# Binding a surface of strands and loops on HsaB

How can an antibody grip a surface where aromatic rings and a proline lie among charged side chains and exposed backbone? Burying nonpolar atoms is favorable, but polar groups that lose their water need new partners. This is the problem posed by a site on HsaB, the reductase subunit of an actinomycete flavin-dependent monooxygenase. The structures and binding effects here are model predictions, and experiments might show otherwise.

Target: MTATAAIDAARFRAVLGHFCTGVAVVTGHDGTSPVGFACQSFAALSLDPPLVLFCPAKTSGSWPVIERSGSFAVNVLSEEQQELSAVFGARGVDKFATVDWYAGPSGSPVLRGALTWLDCDVETVHEAGDHYVVIGRVRALGAESPDHGSPLLFYRGRYAATRPRTEVERLFSWPRPDDWL

Starting antibody Fv: VH: QVQLQESGPGLVKPSETLSLTCTVSGGSLSEEDTYWGWIRQPPGKGLEWIGSIFNGKYPNYNPSLKSRVTISVDTSKNQFSLKMNSMTAADTAVYYCARNGQLRSKGSGRNSYNAFDYWGQGTLVTVSS VL: QSALTQPPSVSGAPGQRVAISCTGSSANIGLGLTVHWYQQLPRTAPKLLIYGNKYRTSGVPDRFSGSQSGTSASLVITGLQPEDEADYFCQSWLFRTRLYVFGTGTKVTVL

The predicted pose of the binder on its target:
């Protein structure tokens, strides 16, 4: 028995799965063909300059394409896009065969039906264990629309969704604490 | 059918600013998947992309012209405009506005391509002292 | 310094085959070349002829075809007709900058 026990990967995932996330598909284009992968690691980073981040695995087949092109899009998935998320999480599948998309400003695919999207340049890449931390500079944003629906969530290894707000919840909103961003 | 029509002066003095407007009918400048562009052609020469605007909000310009070009949109009139400062004789050309639309591959797969699928008739701009 | 180079002219008699090349570099076109082709008849605006290397737009006859290999694309006109006399431009975008670029243009003359 070592003086410090290693953290078991299955337990690590189980514990971290209690932090509910949205689901995003990060897309790029190699000049001929689109690429993309599903991820949970998307986060807002900075307002000025406008920065976001995501963390691709070092084994990602799509990241090398995005790194070479220098551009990507983030597609924030709606609750109706569970199957699309599964497609972009798979290996050895023609991910874009069944997906409706258009090219965003960088040429990176914007997936139709997504809740919203961001079009980004790769700004900085850091190595961090078995992943990279990729910082993106936002060049363009999708429209804000209440008609886009509700987000696709991921919680404890399963897809989840928000519930409709009750009438009481609609009438009252909680102020954001002063020490948040 | 989408139609585009350029309007503006045909003659500009050297060092002055060119201002052209493209009026769009049969389509909307607010379309989320469409680019609206300006391309020019000097007499007897080839085509040069000047710039495009995506989603009515996000312009992108030819780097060789970027310092003196602005593209803007007036969604209430369904028009987009080109301003080009510091005009010289080398800028004498036919100026086209064009739509860069989404085109799908045929057969299996749903690849998408962006191409200039609708063009205005063009307007000659002469830079003369 | 166009990123896409075309021959300045090609010619053929009616009924013959002509081919127009459009050549870039791997640095300009990325891992593969995606090219659109435009026809410009005398004193008219350009018209989209072929997109995505090989897909004809509505109303374009079968005698027009496109192909791509490596950093080069080709437009072929078989059964050449007098109305095919025009300038032809390829167009793509620069892989790393995502900027549109037109080829140098080719005049097709029908003898």
């Amino acid at each position: 028995m070592t003086a410090t026990a290693a953290i078991d990967a299955a337990r690590f995932r189980a514990v971290l799965g209690h932090f509910c996330t949205g689901v995003a598909v990060v897309t790029g284009h190699d000049g001929t063909s689109p690429v993309g992968f599903a991820c949970q690691s998307f986060a807002a980073l900075s307002l000025d300059p406008p920065l976001v981040l995501f963390c691709p695995a070092k084994t990602s087949g799509s990241w090398p394409v995005i790194e070479r092109s220098g551009s990507f899009a983030v597609n924030v998935l709606s609750e109706e896009q569970q199957e699309l998320s599964a497609v972009f999480g798979a290996r050895g599948v023609d991910k874009f065969a069944t997906v409706d998309w258009y090219a965003g400003p960088s040429g990176s695919p914007v997936l139709r039906g997504a809740l919203t999207w961001l079009d980004c340049d790769v700004e900085t890449v850091h190595e961090a264990g078995d992943h990279y931390v990729v910082i993106g500079r936002v060049r363009a944003l999708g429209a804000e629309s209440p008609d886009h629906g509700s987000p696709l969530l991921f919680y404890r290894g399963r897809y989840a969704a928000t519930r409709p707000r009750t009438e009481v919840e609609r009438l009252f909103s909680w102020p954001r604490p002063d020490d948040w961003l | 059918q989408v139609q585009l029509q350029e309007s503006g002066p045909g003659l500009v003095k050297p060092s002055e600013t060119l201002s052209l407007t493209c009026t769009v009918s049969g389509g909307s400048l607010s379309e989320e998947d469409t680019y609206w562009g300006w391309i020019r052609q000097p007499p007897g020469k080839g085509l040069e992309w000047i710039g495009s605007i995506f989603n009515g909000k996000y312009p992108n310009y030819n780097p060789s012209l970027k310092s003196r070009v602005t593209i803007s949109v007036d969604t209430s009139k369904n028009q987009f405009s080109l301003k080009m400062n510091s005009m010289t004789a080398a800028d004498t050309a036919v100026y086209y506005c064009a739509r860069n639309g989404q085109l799908r591959s045929k057969g299996s797969g749903r690849n998408s391509y962006n191409a200039f699928d609708y063009w205005g008739q063009g307007t000659l701009v002469t830079v003369s002292s | 310094q166009s990123a896409l180079t075309q021959p300045p002219s090609v010619s053929g008699a009616p009924g013959q085959r002509v081919a127009i090349s459009c050549t870039g570099s791997s640095a300009n076109i990325g891992l593969g070349l995606t090219v659109h082709w435009y026809q410009q008849l005398p004193r008219t605006a350009p018209k989209l002829l072929i997109y995505g290397n090989k897909y004809r737009t509505s109303g374009v006859p079968d005698r027009f075809s496109g192909s791509q290999s490596g950093t080069s694309a080709s437009l072929v006109i078989t059964g050449l007709q007098p109305e095919d006399e025009a300038d032809y431009f390829c167009q793509s975008w620069l892989f790393r900058t995502r900027l549109y670029v037109f080829g140098t243009g080719t005049k097709v003359t029908v003898l």

The prefixes H: and L: mark the antibody's heavy and light chains, each numbered sequentially; unprefixed residues belong to the target. Each design modifies the incumbent, the best so far, and is compared with it.

Initially, the heavy chain covers the W101–G104 strand, P105, W117 and A140, and forms salt bridges with D100 and R112. The light chain meets the D30–T32 loop, the helix around R68, and S106 and G107.

## Design 1: H:G109Y/L:L31H/L:R98S

The modelled interface deteriorates sharply. Beforehand, L:R98 in CDR-L3 rests against S106, L:L31 grazes D30 and T32, and H:G109 has no stable partner. The variant cannot be placed reliably, so contacts do not explain the loss.

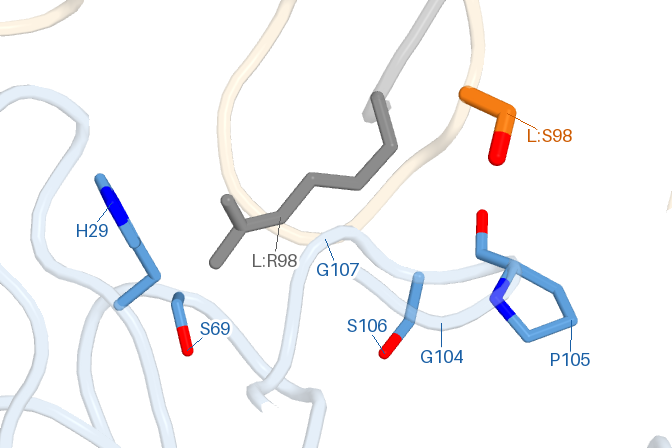
L:R98S overlaid on the earlier pose near S106, with the old side chain gray, the new one orange and target residues blue. The close-ups each come from a single predicted structure, whose polar contacts are dashed; the text counts only contacts that most of the models share.

## Design 2: L:L31F/L:T34N/L:R98T

The predicted effect is strongly negative. L:T34 in CDR-L1 originally hydrogen-bonds to the G31 backbone. Asparagine is also polar but has a different reach and might miss that partner. With an uncertain pose and accompanying substitutions, this remains conjecture.

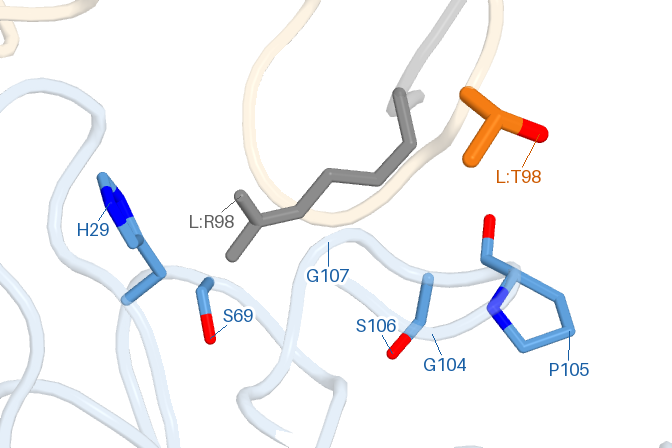
L:R98T overlaid on the earlier pose near P105, S106 and G107.

## Design 3: H:Y58F/H:G109W/L:L31H

Here the modelled interface deteriorates. H:Y58 in CDR-H2 lies against A140 and hydrogen-bonds to the L141 backbone. Phenylalanine keeps the ring without its hydroxyl, while tryptophan replacing glycine may constrain CDR-H3. No dependable pose distinguishes these possible costs.

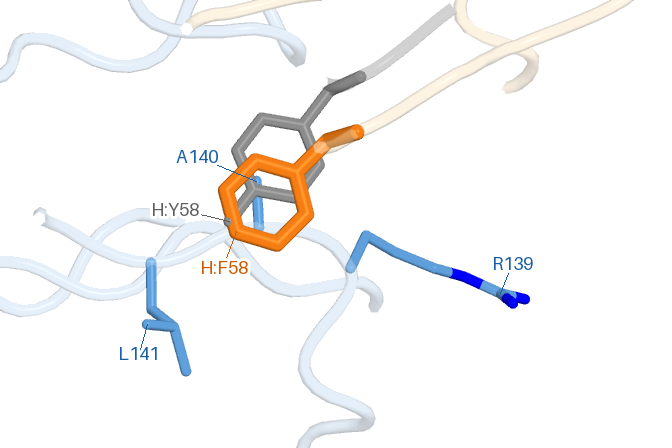
H:Y58F beside R139, A140 and L141.

## Design 4: H:Y58V/H:S112D

This pair has a large negative predicted effect. Valine lacks tyrosine's reach toward A140 and L141, and aspartate introduces charge where H:S112 touches W101. Dehydrating a carboxylate there could be expensive, although the new geometry is unresolved.

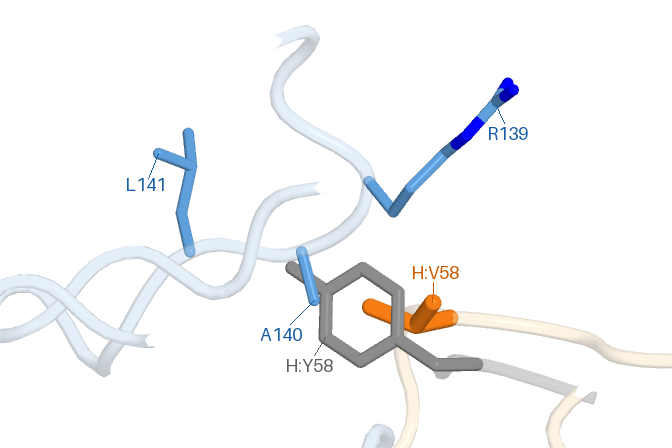
H:Y58V with the R139–L141 strand.

## Design 5: H:Y35P/H:F54L

The modelled interface deteriorates greatly. Both original rings contact P105; H:Y35 also bonds to the backbone of A103 and G104, and H:F54 meets W117. Removing the rings plausibly uncovers this patch, and proline may distort CDR-H1, but the variant has no trustworthy pose.

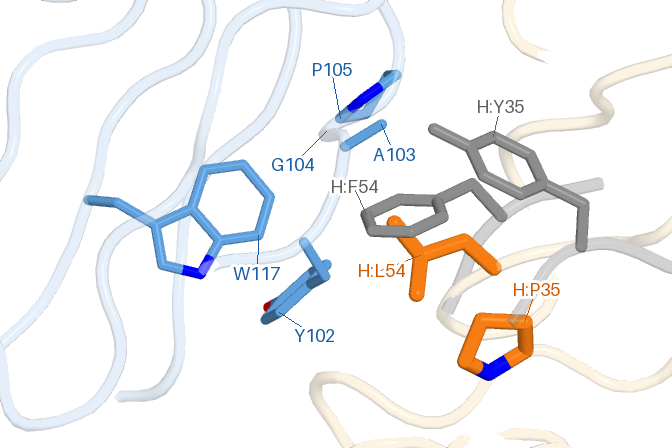
H:Y35P/H:F54L near A103, G104, P105 and W117.

## Design 6: H:Q102I/L:L31Y/L:R98S

The prediction is strongly negative. H:Q102 in CDR-H3 originally leans on target Y102. Isoleucine removes its polar amide, while serine shortens the light-chain side chain facing S106. Either could matter; the new contacts are uncertain.

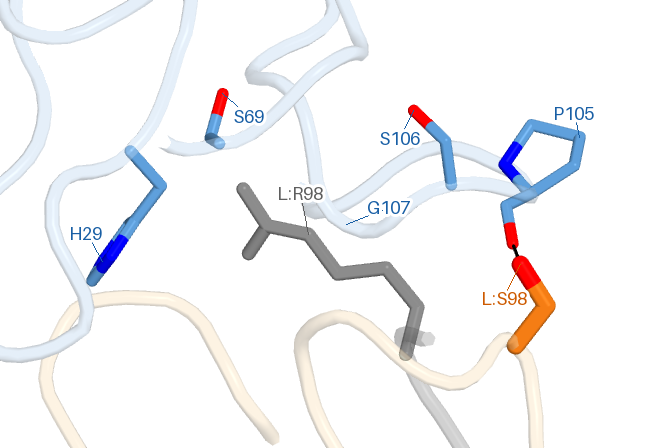
L:R98S near H29, S69 and S106.

## Design 7: H:F54D/L:R96V/L:R98K

A large deterioration of the modelled interface follows. Aspartate seems poorly suited to replace a ring against nonpolar P105 and W117, and valine's side chain cannot reproduce the hydrogen bond from L:R96 to the R68 backbone. Without a reliable pose, the conservative lysine substitution is especially hard to judge.

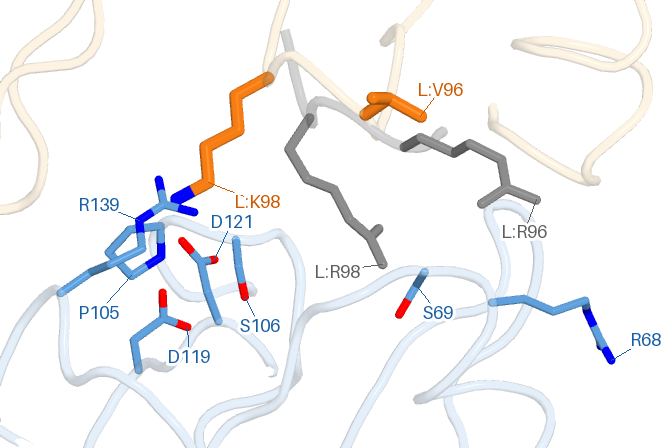
L:R96V/L:R98K overlaid on the earlier pose near R68, S106 and D121.

## Design 8: H:Y35N/L:W93T

The modelled interface deteriorates severely. Small polar residues replace the aromatics lying against P105 and G107, respectively. Lost surface coverage is a reasonable inference, though the variant's placement is unclear.

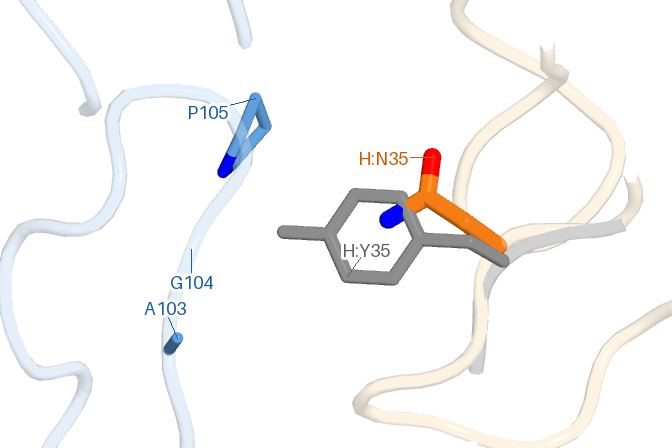
H:Y35N overlaid on the earlier pose beside A103, G104 and P105.

## Design 9: H:N114D/L:L31R/L:F95V

The predicted effect is heavily negative. L:F95 originally covers D30, G31 and S69, a span valine probably cannot match. The other substitutions add charges at marginal contacts near A103 and D30. The pose is too uncertain to apportion blame.

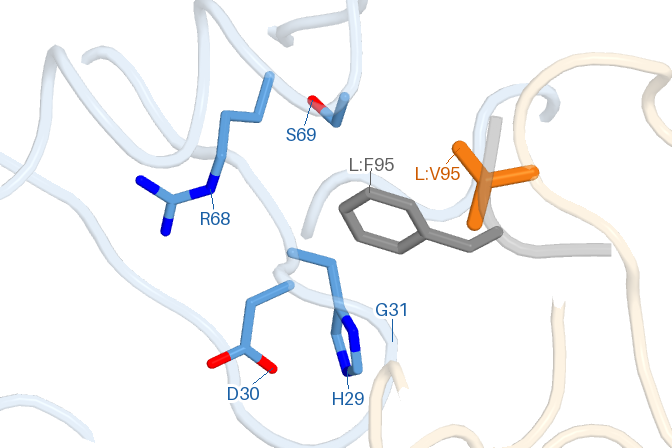
L:F95V overlaid on the earlier pose near D30, G31 and S69.

## Design 10: H:Q102L/L:F95D

Again the modelled interface deteriorates sharply, leaving the starting antibody as incumbent. Aspartate at L:95 could repel D30 as well as sacrifice ring packing, and leucine removes an amide beside Y102. No settled pose confirms either explanation.

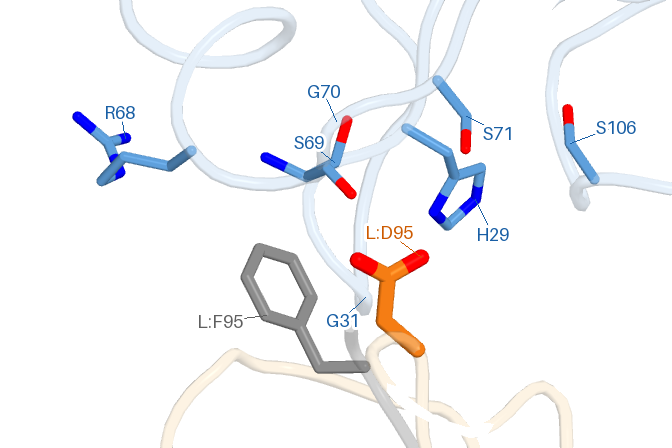
L:F95D among H29, G31 and S69.

## Design 11: L:W93Y/L:R98K

The modelled interface improves greatly, and this design becomes the incumbent. Where tryptophan lay against G107, L:Y93 contacts S106 and hydrogen-bonds to its backbone. L:K98 retains arginine's contact with S106 and adds a salt bridge to D121. Elsewhere, L:L31 settles against R68.

Both CDR-L3 substitutions preserve chemical class while changing geometry, which apparently brings polar groups within reach of partners. Their individual contributions are not isolated.

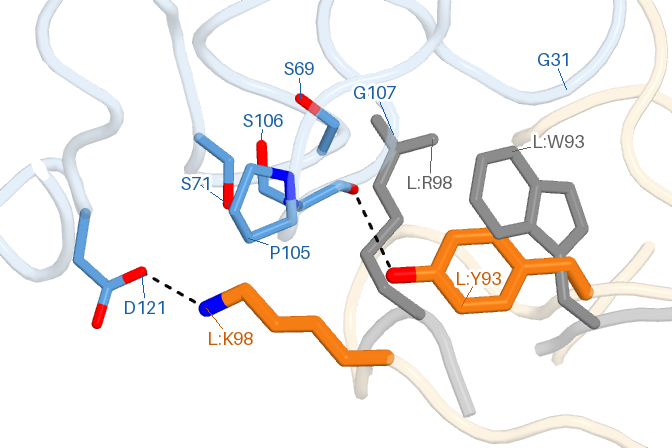
L:W93Y/L:R98K around S106, G107 and D121.

## Design 12: H:E32F/H:Q102N/L:K98L

The predicted effect is negative. H:F32 packs against Y102 and E144, where glutamate only brushed Y102, and H:N102 gains a hydrogen bond to R112. However, L:L98, although touching S106 and R139, gives up the D121 salt bridge, and L:Y93 loses its backbone bond. These polar losses may outweigh the added contacts.

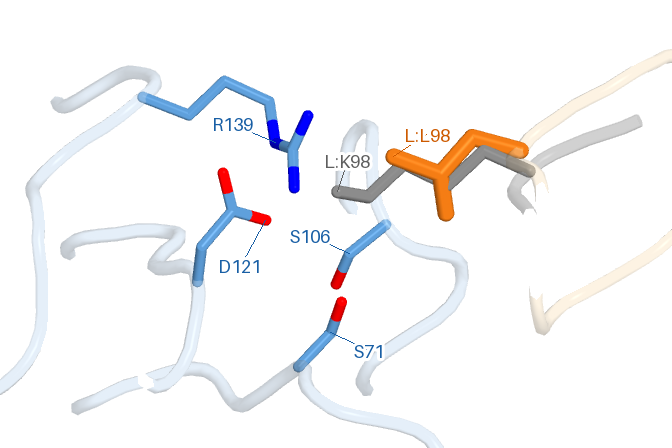
L:K98L near S106, D121 and R139.

## Design 13: H:Q102N/H:R110K/L:T34I

The modelled interface improves, and all three substitutions carry forward. H:N102 stays against Y102 while its shorter amide side chain bonds to R112. At H:110, arginine's packing against D100 gives way to lysine's against A97, with a hydrogen bond from the lysine backbone to W101. L:I34 trades threonine's bond to G31 for nonpolar contact.

Hydrogen bonds also appear between the H:E32 backbone and Y102, and between H:S112 and the W101 backbone. A better fit along this strand may explain the gain, which belongs to the combination.

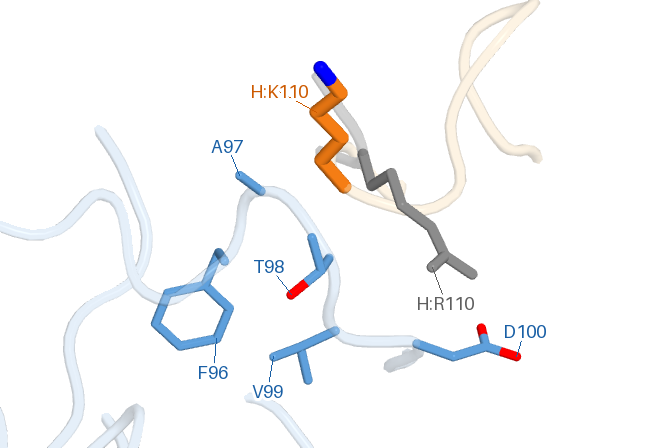
H:R110K beside F96, A97 and D100.

## Design 14: H:Y35V/L:L33A/L:R96K

The predicted effect is roughly neutral, so the incumbent stays. H:V35 loses tyrosine's hold on A103–P105, L:K96 loses the R68 backbone bond, and L:A33 remains peripheral. Meanwhile, H:F54 reaches G104 and the L:I34 backbone bonds to that of G31, perhaps compensating. The H:35 ring is thus dispensable in this setting.

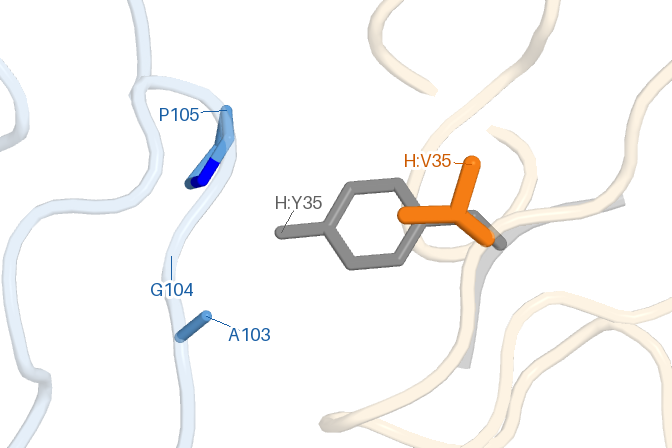
H:Y35V beside A103, G104 and P105.

## Design 15: H:N55Q/L:F95Y

The modelled interface is essentially unchanged, and neither substitution is kept. L:Y95 covers H29, D30, G31 and G107 just as the incumbent's phenylalanine does, suggesting that the hydroxyl adds little. H:Q55 gains only glancing contact with Y102, W117 and L141.

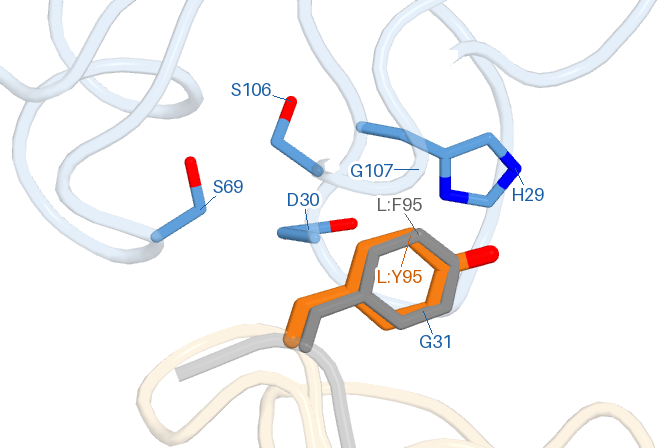
L:F95Y near H29, D30, G31 and G107.

## Design 16: H:Y58S/L:L31N/L:L33I

The predicted effect is strongly negative. H:S58 scarcely reaches A140 and loses the L141 backbone bond. L:N31 weakens contact with R68, L:I33 stays marginal, and L:F95 loses its packing against D30. Every design replacing H:Y58 fares worse, suggesting that both ring and hydroxyl matter, although other substitutions always accompany the change.

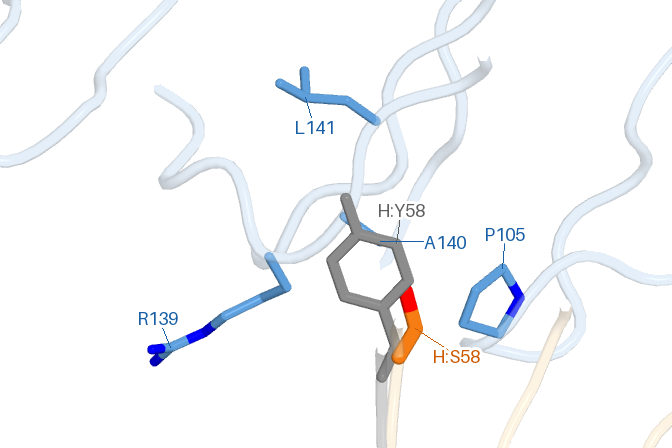
H:Y58S near P105, A140 and L141.

## Design 17: H:Y35F/L:F95Y

The modelled interface improves, giving a new incumbent. H:F35 keeps contact with P105 but gives up the bonds to A103 and G104, while L:Y95 retains phenylalanine's partners. H:F54 gains contact with G104, and L:R96 bonds to the E67 backbone; bonds from H:E32 to Y102 and L:K98 to S71 disappear.

Since L:F95Y belongs to a neutral pair in design 15, H:Y35F is the likelier contributor, though it is not isolated. A buried hydroxyl's bonds may fail to repay its dehydration, but contacts alone do not settle this.

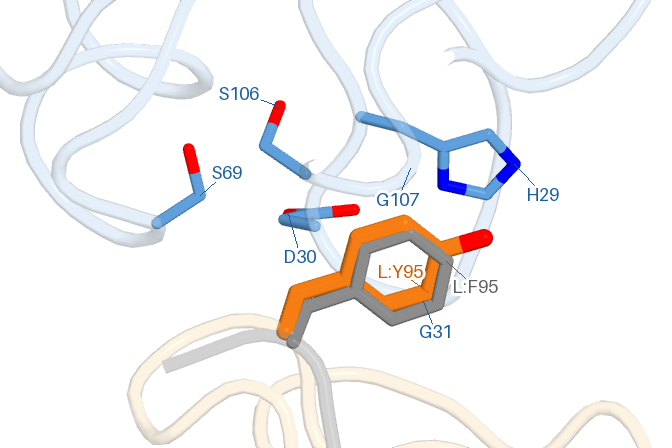
L:F95Y with H29, D30, G31 and S69.

## What the target wants

Design 17 is the overall best, with a confidently modelled interface predicted to be far better than the starting one. It carries H:Y35F/H:Q102N/H:R110K/L:T34I/L:W93Y/L:F95Y/L:R98K.

Final sequence: VH: QVQLQESGPGLVKPSETLSLTCTVSGGSLSEEDTFWGWIRQPPGKGLEWIGSIFNGKYPNYNPSLKSRVTISVDTSKNQFSLKMNSMTAADTAVYYCARNGNLRSKGSGKNSYNAFDYWGQGTLVTVSS VL: QSALTQPPSVSGAPGQRVAISCTGSSANIGLGLIVHWYQQLPRTAPKLLIYGNKYRTSGVPDRFSGSQSGTSASLVITGLQPEDEADYFCQSYLYRTKLYVFGTGTKVTVL

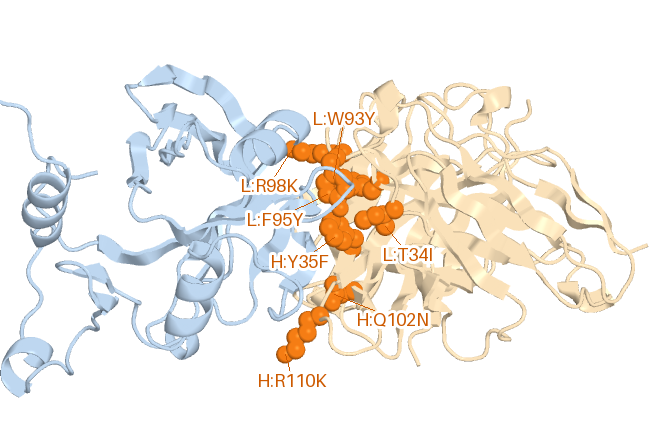
The final complex, with the target pale blue, the antibody pale orange and substituted side chains as orange spheres.

The predictions favor aromatic coverage: phenylalanines at H:35 and H:54 around P105, the latter also meeting Y102 and W117; tyrosine at H:58 for A140 and the L141 backbone; and phenylalanine or tyrosine at L:95 over H29–G31.

Around these rings, they favor polar groups with suitable reach. L:Y93 and L:R96 engage exposed backbone at S106 and E67–R68, and L:K98 pairs with D121. H:E32, H:D33 and H:N102 surround R112, H:R104 pairs with D100, and small, neutral H:S112 fits against W101.

With the caution that substitutions come in groups, the predictions disfavor shrinking the rings at H:54, H:58 or L:95, placing acids against the nonpolar patch or beside D30, and exchanging the D121 salt bridge for extra hydrophobic contact.